# What Aldolase Asks of a Nanobody: Mutations Round by Round

The target is aldolase from an alphaproteobacterium; the chain shown may be one domain of it.

Target sequence: MPNKKLSTTHEVNHALMTELEFKAVARRNKLLGYWLGDMMGLDEAAAEDYAIQVVYSDLEEPGDEDVIRKVMADIGENNLDVSEENIRQELDHLIRVARGQIEDESQ

Starting nanobody, the parent sequence for the first round: QVQLVESGGGLVQAGASLRLSCAASGSSRNIVIIDMGWYRQAPGKQRELVAAIWRWDGTTNYADSVKGRFTISRDRAKNMVYLQMNSLKPEDTAVYYCNFELRSPGSSSESWGQGTQVTVSS

Folding the sequences together gives this model.
Amino acid sequence: MPNKKLSTTHEVNHALMTELEFKAVARRNKLLGYWLGDMMGLDEAAAEDYAIQVVYSDLEEPGDEDVIRKVMADIGENNLDVSEENIRQELDHLIRVARGQIEDESQ
Amino acid sequence: QVQLVESGGGLVQAGASLRLSCAASGSSRNIVIIDMGWYRQAPGKQRELVAAIWRWDGTTNYADSVKGRFTISRDRAKNMVYLQMNSLKPEDTAVYYCNFELRSPGSSSESWGQGTQVTVSS
């Protein structure tokens, strides 16, 4: 059998882990938006709006390049002293924070 | 550098209330405050988290021993954090410390206050 589907209990557990990871990536992007929004001097309402924009920027293609492209454009537009390397490092940090938050909420 | 100053400690009877305040000051061009909280340390014990709050969305986290009695809050614009302590017990006696977690591009750090004594007599 060159290809056997494993669609039993294991697939159900895998689908749950994929859902949690999807939630964690969305949360990570929201946290990135808050971080940058604060550097931009946004008030609470504007910061929430910006964080939502960052979340939605990542929905069109796999990987992180959509979100990185968006925030690097915003950084340039706002004259922030934040490099693409800084953003990639922050994403690596924030995904760990986001996973912890999603895990806590799922209990 | 961000400097933290606590206030509001004191000596009270069991069942009383106290409100602690923590103010942040210092220049902060690219320093972002992420997380604010209160820790406490009683004599002979390890410092423990009491309550924390996310600066941005106000999400809170409490130690089990204080849930329902203590309330953390913040003033996001003023970079202040507060701890309302109700129904105080002798076991709440400790030095209370304010803590801010900070994130800058490429780095992270913490700031701690000097501590304020809370003493609850029976």
């Amino acid at each position: 059998m060159p290809n056997k589907k494993l669609s039993t209990t294991h697939e159900v557990n895998h689908a749950l882990m994929t859902e949690l990871e999807f939630k964690a990536v969305a949360r990570r992007n929201k946290l990135l938006g808050y971080w940058l929004g604060d550097m931009m001097g946004l008030d609470e309402a504007a910061a929430e709006d910006y964080a939502i924009q960052v979340v939605y920027s990542d929905l069109e293609e796999p990987g992180d390049e959509d979100v990185i492209r968006k925030v690097m454009a915003d950084i340039g537009e706002n004259n922030l002293d934040v490099s693409e390397e800084n953003i990639r490092q922050e994403l690596d940090h924030l995904i760990r924070v986001a996973r912890g938050q999603i895990e806590d909420e799922s209990q | 550098q961000v400097q933290l100053v606590e206030s509001g400690g004191g000596l009270v009877q069991a069942g009383a209330s106290l409100r602690l305040s923590c103010a942040a000051s210092g220049s902060s061009r690219n320093i972002v405050i992420i997380d604010m909280g209160w820790y406490r340390q009683a004599p002979g014990k390890q410092r423990e988290l009491v309550a924390a709050i996310w600066r941005w969305d106000g999400t809170t986290n409490y130690a089990d021993s204080v849930k329902g009695r203590f309330t953390i809050s913040r003033d996001r614009a003023k970079n202040m954090v507060y701890l309302q302590m109700n129904s105080l017990k002798p076991e709440d006696t400790a030095v209370y410390y304010c803590n801010f977690e900070l994130r800058s591009p490429g780095s992270s750090s913490e700031s701690w206050g000097q501590g304020t004594q809370v003493t609850v007599s029976s």

Every structure and every verdict on binding below is a prediction computed from a modelled interface, not a laboratory measurement.

## Round 1: N30G, R103S, S104R

Residues are counted sequentially along each chain. Three mutations enter together. In the binder's CDR1, Asn30 makes only slight contact with the target's Met39 and Asp81. In CDR3, Arg103 pairs its charge with the target's Glu90, lies against His93 and hydrogen-bonds to Trp35 through its backbone, while Ser104 just grazes Trp35.

The triple variant is predicted to bind far less strongly, so the parent sequence stays. The model finds no reliable placement for it, and no new contacts can be read. Losing the positive charge opposite Glu90 may contribute, but the three changes can't be separated.

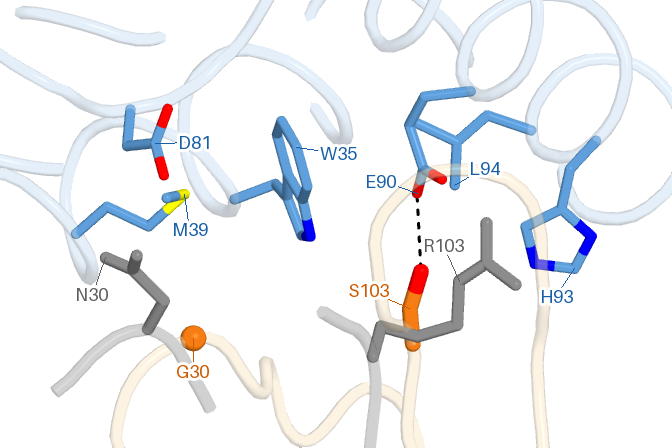
Close-up of N30G and R103S near the target's Trp35, Met39, Asp81, Glu90 and His93, with the old side chains gray, the new ones orange and the target's residues blue. Throughout, dashed lines are the polar contacts of just the one model drawn; the description keeps to bonds found in a majority of the models.

## Round 2: W56E

Trp56 sits in the binder's CDR2, where its broad ring system lies against the target's Tyr34 and Trp35. The mutation replaces it with glutamate.

W56E in the binder is expected to lower affinity for the target by a wide margin, and the parent sequence is kept. The modelled complex loses its definition, so Glu56 has no dependable contacts to report. A likely reason is that a charged, non-aromatic side chain is a poor substitute for tryptophan beside two aromatic residues.

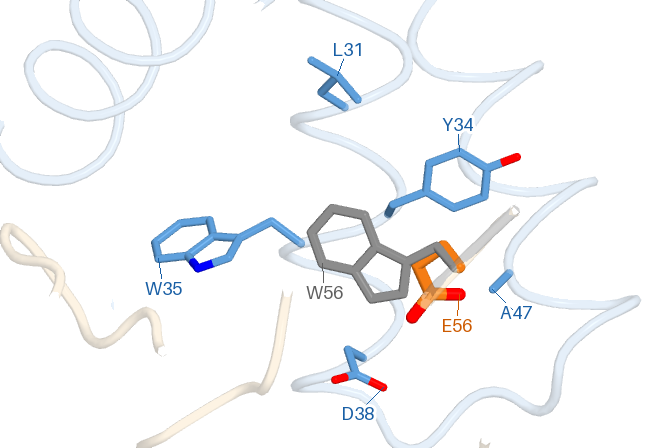
Close-up of W56E, laid onto the earlier design's pose, with the target's Tyr34, Trp35 and Asp38.

## Round 3: N30V, V32F, R103Y

Two mutations fall in CDR1 and one in CDR3. Asn30 is again the residue with slight contact to Met39 and Asp81. Val32 nestles against the target's Trp35, Asp38 and Met39. Arg103 carries the salt bridge to Glu90.

Once N30V, V32F and R103Y are introduced, the interaction between this binder and the target is predicted to weaken greatly. The parent sequence stands. No trustworthy arrangement emerges for any of the three new side chains. Phenylalanine is much larger than valine and tyrosine lacks arginine's charge, so either could plausibly hurt; this round can't say which does.

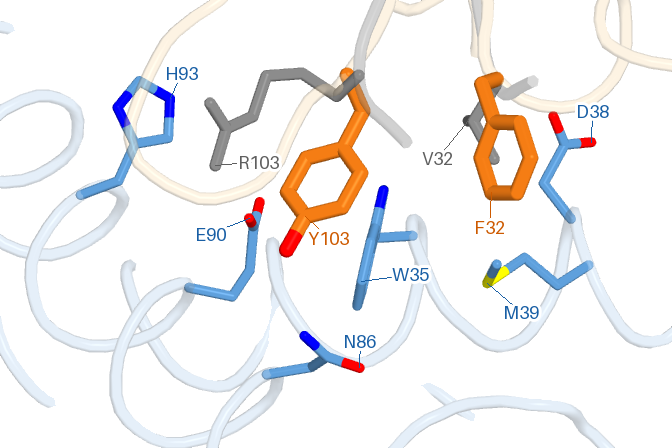
Close-up of V32F and R103Y, laid onto the earlier design's pose, with the target's Trp35, Asp38, Met39, Glu90 and His93.

## Round 4: I31G, W56Y, S104P

Ile31 in CDR1 has no steady contact with the target. Trp56 covers Tyr34 and Trp35, and Ser104 meets Trp35 only lightly. The mutations bring in glycine, tyrosine and proline respectively.

This trio is worth a look, because it is predicted to impair binding to the target severely. The parent sequence remains in place. The model can't settle the complex, so the new contacts are unknown. Tyrosine keeps an aromatic ring at position 56, but glycine and proline also alter the backbone's freedom in two loops, and the cause stays open.

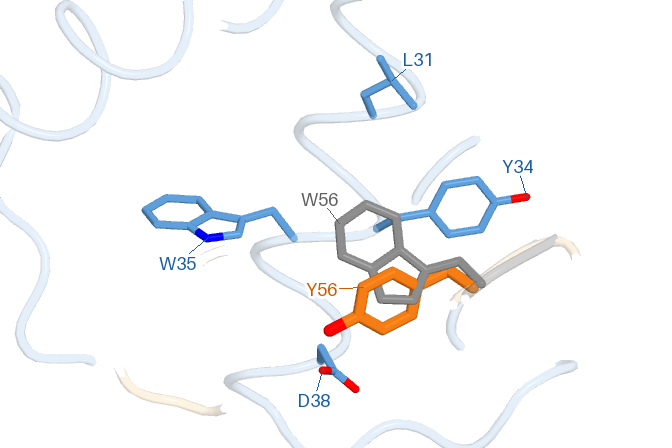
Close-up of W56Y, laid onto the earlier design's pose, with the target's Leu31, Tyr34, Trp35 and Asp38.

## Round 5: P105G

Pro105, in CDR3, rests against the target's Trp35, Met39 and Asn86. Glycine removes its side chain altogether, and this is the only change.

The P105G variant is predicted to bind far less strongly, and the parent sequence carries on. Its position on the target is no longer modelled with any certainty. The likely reason is simple: glycine has no side chain to fill the space beside Trp35 and Met39, and it makes the loop more flexible.

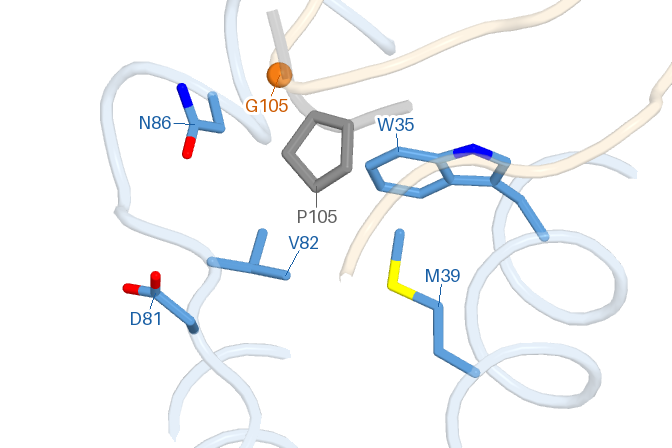
Close-up of P105G with the target's Trp35, Met39, Val82 and Asn86.

## Round 6: R103Y

Here Arg103 changes alone. In the parent sequence it forms the salt bridge with the target's Glu90, packs against His93 and hydrogen-bonds to Trp35 through its backbone.

R103Y in the binder is expected to lower affinity for the target substantially, so the parent sequence is unchanged. Tyr103 gets no confident placement. Since nothing else is altered, the predicted loss belongs to this substitution. Tyrosine is neutral and can't replace the ionic partnership with Glu90, which is the probable reason.

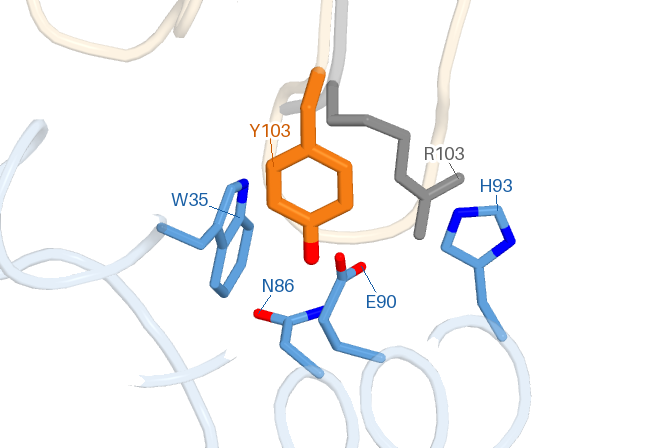
Close-up of R103Y, laid onto the earlier design's pose, with the target's Trp35, Glu90 and His93.

## Round 7: D57I, R103S

Asp57, in CDR2, has little more than a passing contact with the target's Tyr34. It becomes isoleucine, while Arg103, with its salt bridge to Glu90, becomes serine.

Once D57I and R103S are introduced, the interaction between this binder and the target is predicted to strengthen clearly. This pair becomes the new parent sequence. The binder shifts on the target: Ile57 packs against Arg27, Ser103 hydrogen-bonds to Trp35 and Glu90, and the binder's Arg29 now reaches Met39 and Gly41. The binder's Arg76 gives up its salt bridge with Asp38. Added packing may outweigh the lost ionic contacts, though neither mutation can claim the gain alone.

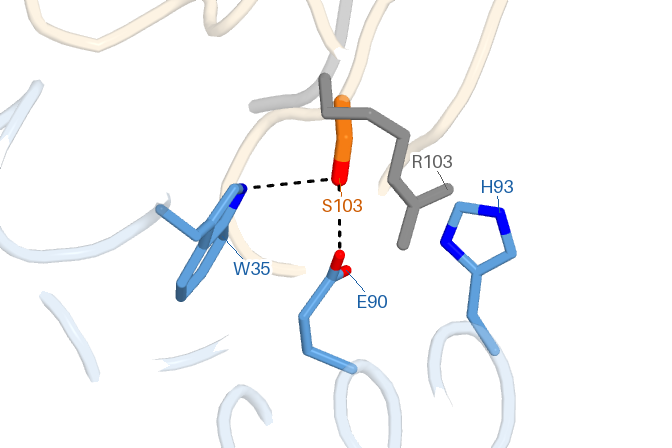
Close-up of R103S with the target's Trp35, Glu90 and His93.

## Round 8: R55S, E101I

Both mutations remove a charge. Arg55, in CDR2, forms a salt bridge with the target's Asp38. Glu101, in CDR3, hydrogen-bonds to the target's His93.

The pair is worth a look, because it is predicted to impair binding to the target badly. The round 7 design stays as the parent sequence. Neither Ser55 nor Ile101 can be placed with confidence. Serine can't form a salt bridge with Asp38, and isoleucine's side chain can't hydrogen-bond to His93, so either loss could matter.

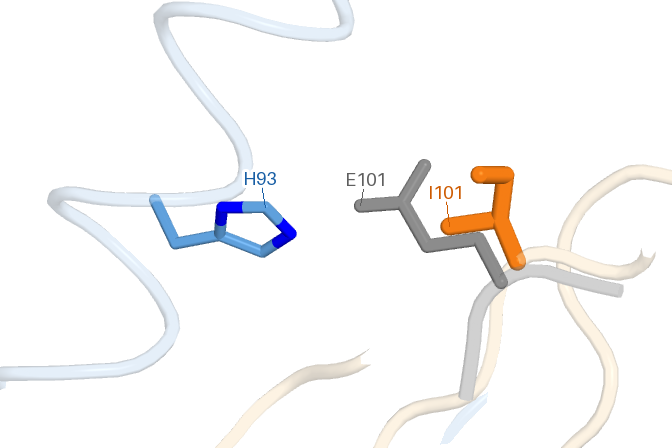
Close-up of E101I with the target's His93.

## Round 9: N30F, I53L, S103H

Asn30 has slight contact with Met39, and Ile53 in CDR2 has no steady contact. Ser103 hydrogen-bonds to the target's Trp35 and Glu90. Phenylalanine, leucine and histidine take their places.

The triple variant is predicted to bind far less strongly, leaving the parent sequence as it is. The modelled complex is too uncertain to show what the new residues touch. Both Phe30 and His103 are bulkier than what they replace, which may cause crowding, but the round doesn't isolate either.

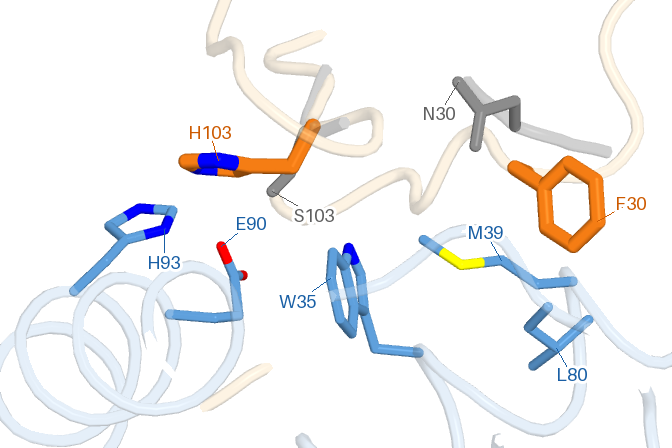
Close-up of N30F and S103H, laid onto the earlier design's pose, with the target's Trp35, Met39, Glu90 and His93.

## Round 10: D35I

Asp35 lies in CDR1 and has no steady contact with the target. Isoleucine replaces its negative charge with a nonpolar side chain.

D35I in the binder is expected to lower affinity for the target, a plain loss, and the parent sequence is retained. Ile35 makes no steady contact with the target either. The contacts therefore don't explain the result.

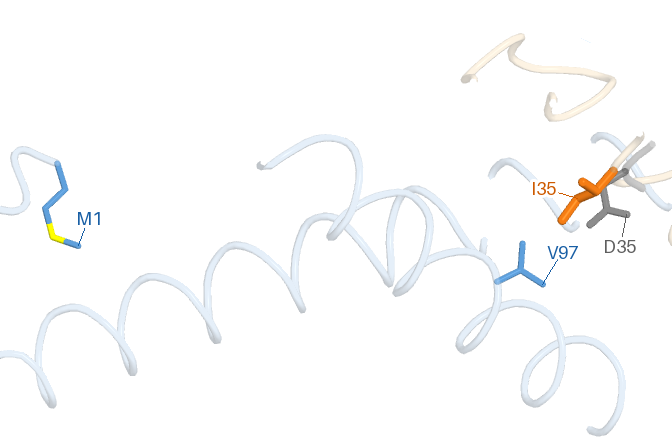
Close-up of D35I with the target's Met1 and Val97.

## Round 11: I31V, V32L

These neighbouring CDR1 mutations are both conservative. Ile31 has no steady target contact, while Val32 packs against Trp35, Asp38 and Met39.

Once I31V and V32L are introduced, the interaction between this binder and the target is predicted to weaken sharply. The parent sequence holds. The model offers no dependable pose for the pair. Leucine is larger than valine, so a tight fit at position 32 is a reasonable suspicion, although Val31 arrives at the same time.

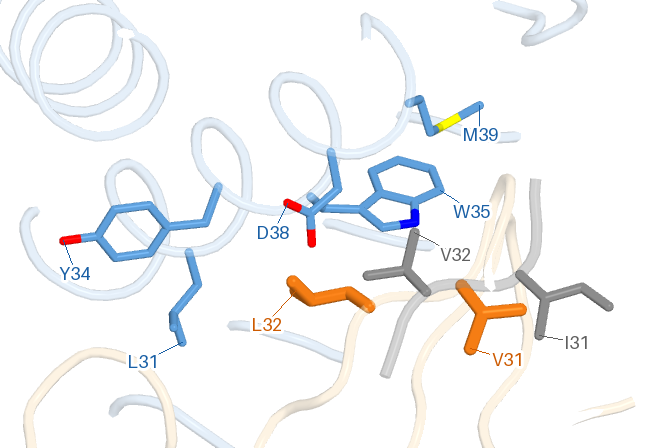
Close-up of I31V and V32L with the target's Trp35, Asp38 and Met39.

## Round 12: S103E

Ser103 hydrogen-bonds to the target's Trp35 and Glu90. This single mutation gives position 103 a negative charge.

S103E is worth a look, because it is predicted to impair binding to the target heavily. The parent sequence continues. Glu103 has no reliable modelled position. Like charges repel, so a glutamate facing the target's Glu90 is the likely trouble.

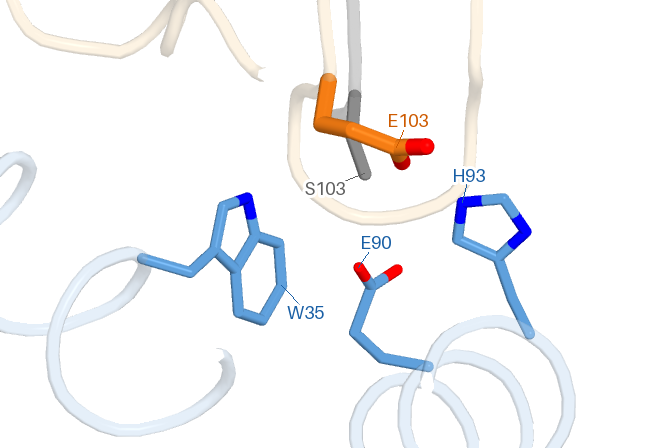
Close-up of S103E with the target's Trp35, Glu90 and His93.

## Round 13: V32E, N61S

Val32 again covers Trp35, Asp38 and Met39. Asn61, in CDR2, has no steady contact with the target.

The double variant is predicted to bind far less strongly, so the parent sequence survives. No confident interface remains to inspect. Glutamate puts a negative charge near the target's Asp38 and in place of a nonpolar contact, which makes V32E the natural suspect, but N61S isn't tested separately.

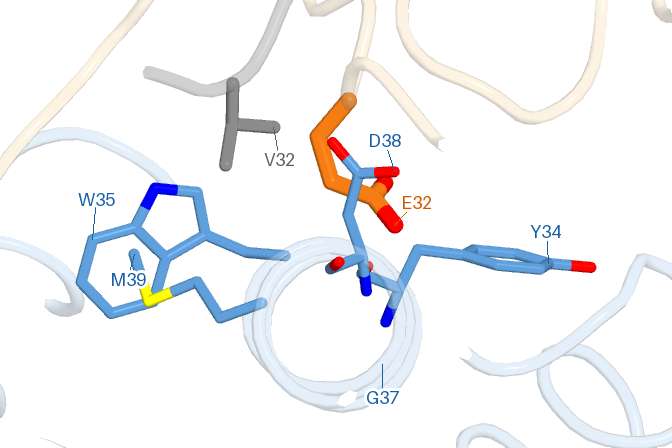
Close-up of V32E, laid onto the earlier design's pose, with the target's Trp35, Asp38 and Met39.

## Round 14: R29M, M36W, P105D

Arg29, in CDR1, lies along the target's Met39 and Gly41. Met36, also in CDR1, has no steady target contact. Pro105 now touches Val82 as well as Trp35, Met39 and Asn86.

Together, R29M, M36W and P105D in the binder are expected to lower affinity for the target greatly. The parent sequence is not replaced. The new side chains can't be located reliably. Aspartate is charged where proline made largely nonpolar contacts, one possible cause among three.

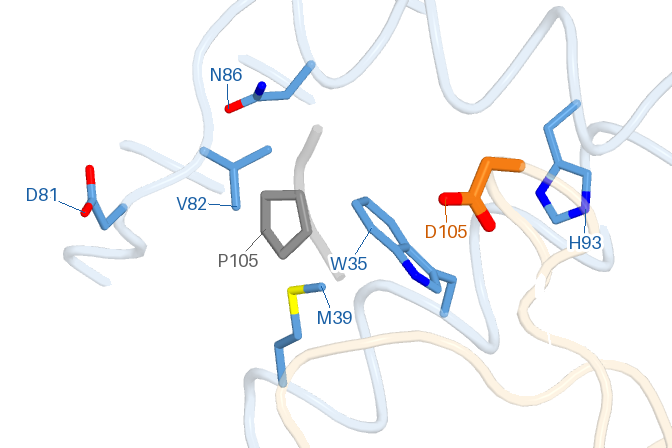
Close-up of P105D, laid onto the earlier design's pose, with the target's Trp35, Met39, Val82 and Asn86.

## Round 15: P105L

Pro105 changes alone, from the same contacts with Trp35, Met39, Val82 and Asn86. Leucine is also nonpolar, but it is larger and lacks proline's ring.

Once P105L is introduced, the interaction between this binder and the target is predicted to weaken markedly, and the parent sequence stays. Leu105 has no well-defined placement. Nonpolar character alone seems insufficient here; proline's compact size and rigidity probably matter too.

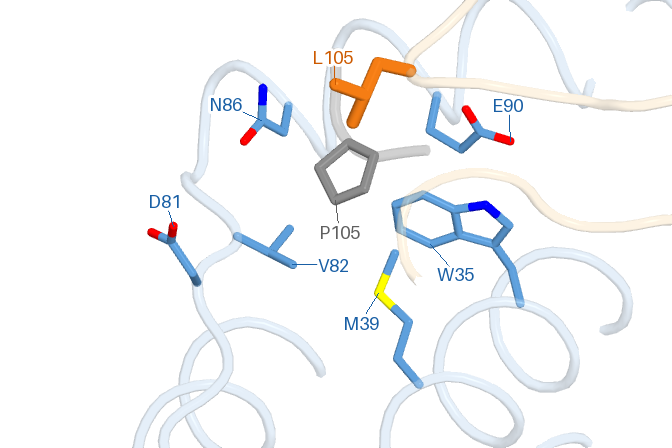
Close-up of P105L with the target's Trp35, Met39, Val82 and Asn86.

## Round 16: T59I

Thr59, in CDR2, has no steady contact with the target. Isoleucine is larger and fully nonpolar in its side chain.

T59I is worth a look, because it is predicted to improve binding to the target clearly. It joins D57I and R103S in the new parent sequence. Ile59 packs against the target's Gln101 and Glu105. The larger side chain probably reaches a surface that threonine leaves uncovered.

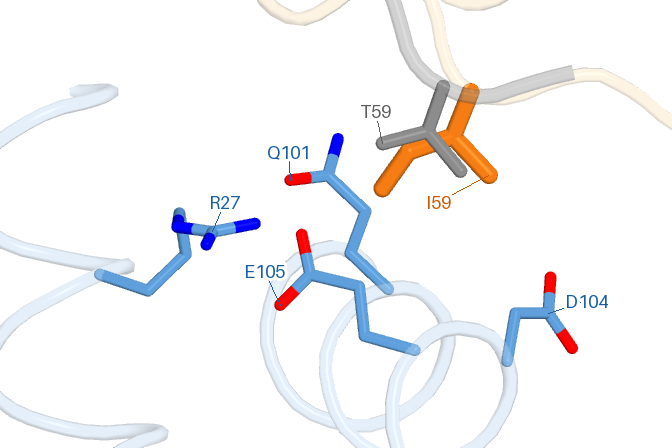
Close-up of T59I with the target's Gln101 and Glu105.

## Round 17: D35L, W56F, S103R

Asp35 has no steady contact. Trp56 packs against Leu31, Tyr34 and Trp35 and hydrogen-bonds to Asp38. Ser103 hydrogen-bonds to Trp35 and Glu90, and this mutation returns it to arginine.

The triple variant is predicted to bind more strongly, a clear gain, and it becomes the parent sequence. Arg103 regains its salt bridge with Glu90 and its packing on His93. Phe56 keeps aromatic contact with Tyr34 and Trp35, and also packs on Asp38. Ile57 gains Tyr34, while Arg29, Trp54 and Ile59 each lose a contact. Leu35 still touches nothing steadily. The restored charge pairing may help, but the credit is shared.

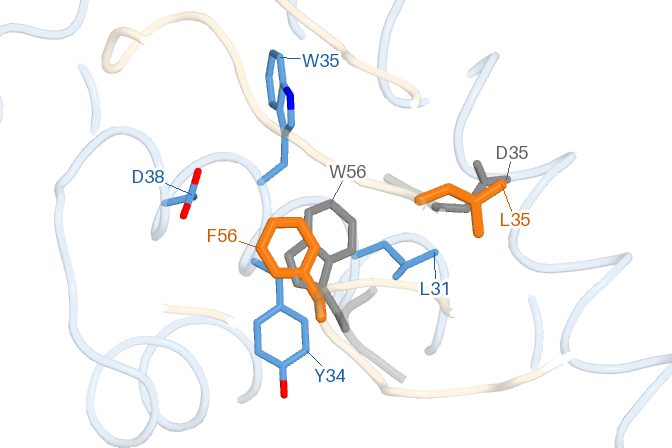
Close-up of D35L and W56F with the target's Leu31, Tyr34, Trp35 and Asp38.

## The Best Design

The last parent sequence is the overall best, predicted to bind far more strongly than the starting nanobody. It carries D35L, W56F, D57I and T59I; position 103 is arginine again.

Final sequence: QVQLVESGGGLVQAGASLRLSCAASGSSRNIVIILMGWYRQAPGKQRELVAAIWRFIGITNYADSVKGRFTISRDRAKNMVYLQMNSLKPEDTAVYYCNFELRSPGSSSESWGQGTQVTVSS

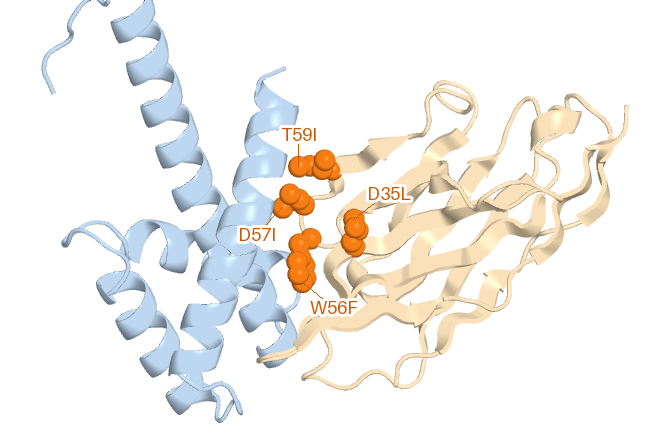
The whole final complex, with the target pale blue, the binder pale orange and the side chains that differ from the start shown as orange spheres.

## What This Target Wants from a Binder

The predictions favor a nonpolar and aromatic centre around the target's Trp35, flanked by well-matched charges.

Binder position 105 favors proline: glycine and leucine each fail alone, and aspartate fails in company. Position 32 favors a small nonpolar residue. Valine persists, while phenylalanine, leucine and glutamate all lose, though always alongside other mutations. Position 56 favors a large aromatic. Glutamate alone is costly; tryptophan and phenylalanine both appear in strong designs, and tyrosine's failure is clouded by its companions.

Position 103 faces Glu90 and suits arginine. Tyrosine fails in its place, and glutamate fails in place of serine. Serine is tolerated in one context, beside Ile57, so arginine is favored rather than essential. Arg55, opposite Asp38, looks worth keeping, but its only test also changes Glu101.

At the edge of CDR2, isoleucine at position 59 is the clearest single gain, adding contact with Gln101 and Glu105. Isoleucine at 57 also belongs to the best design, though its own share is unproven. Position 35 remains a puzzle: isoleucine alone hurts, leucine arrives in a winning trio, and neither touches the target steadily.

What the predictions advise avoiding, then, is negative charge facing Glu90 or Asp38, probably extra bulk at position 32, and any replacement of Pro105 tried here.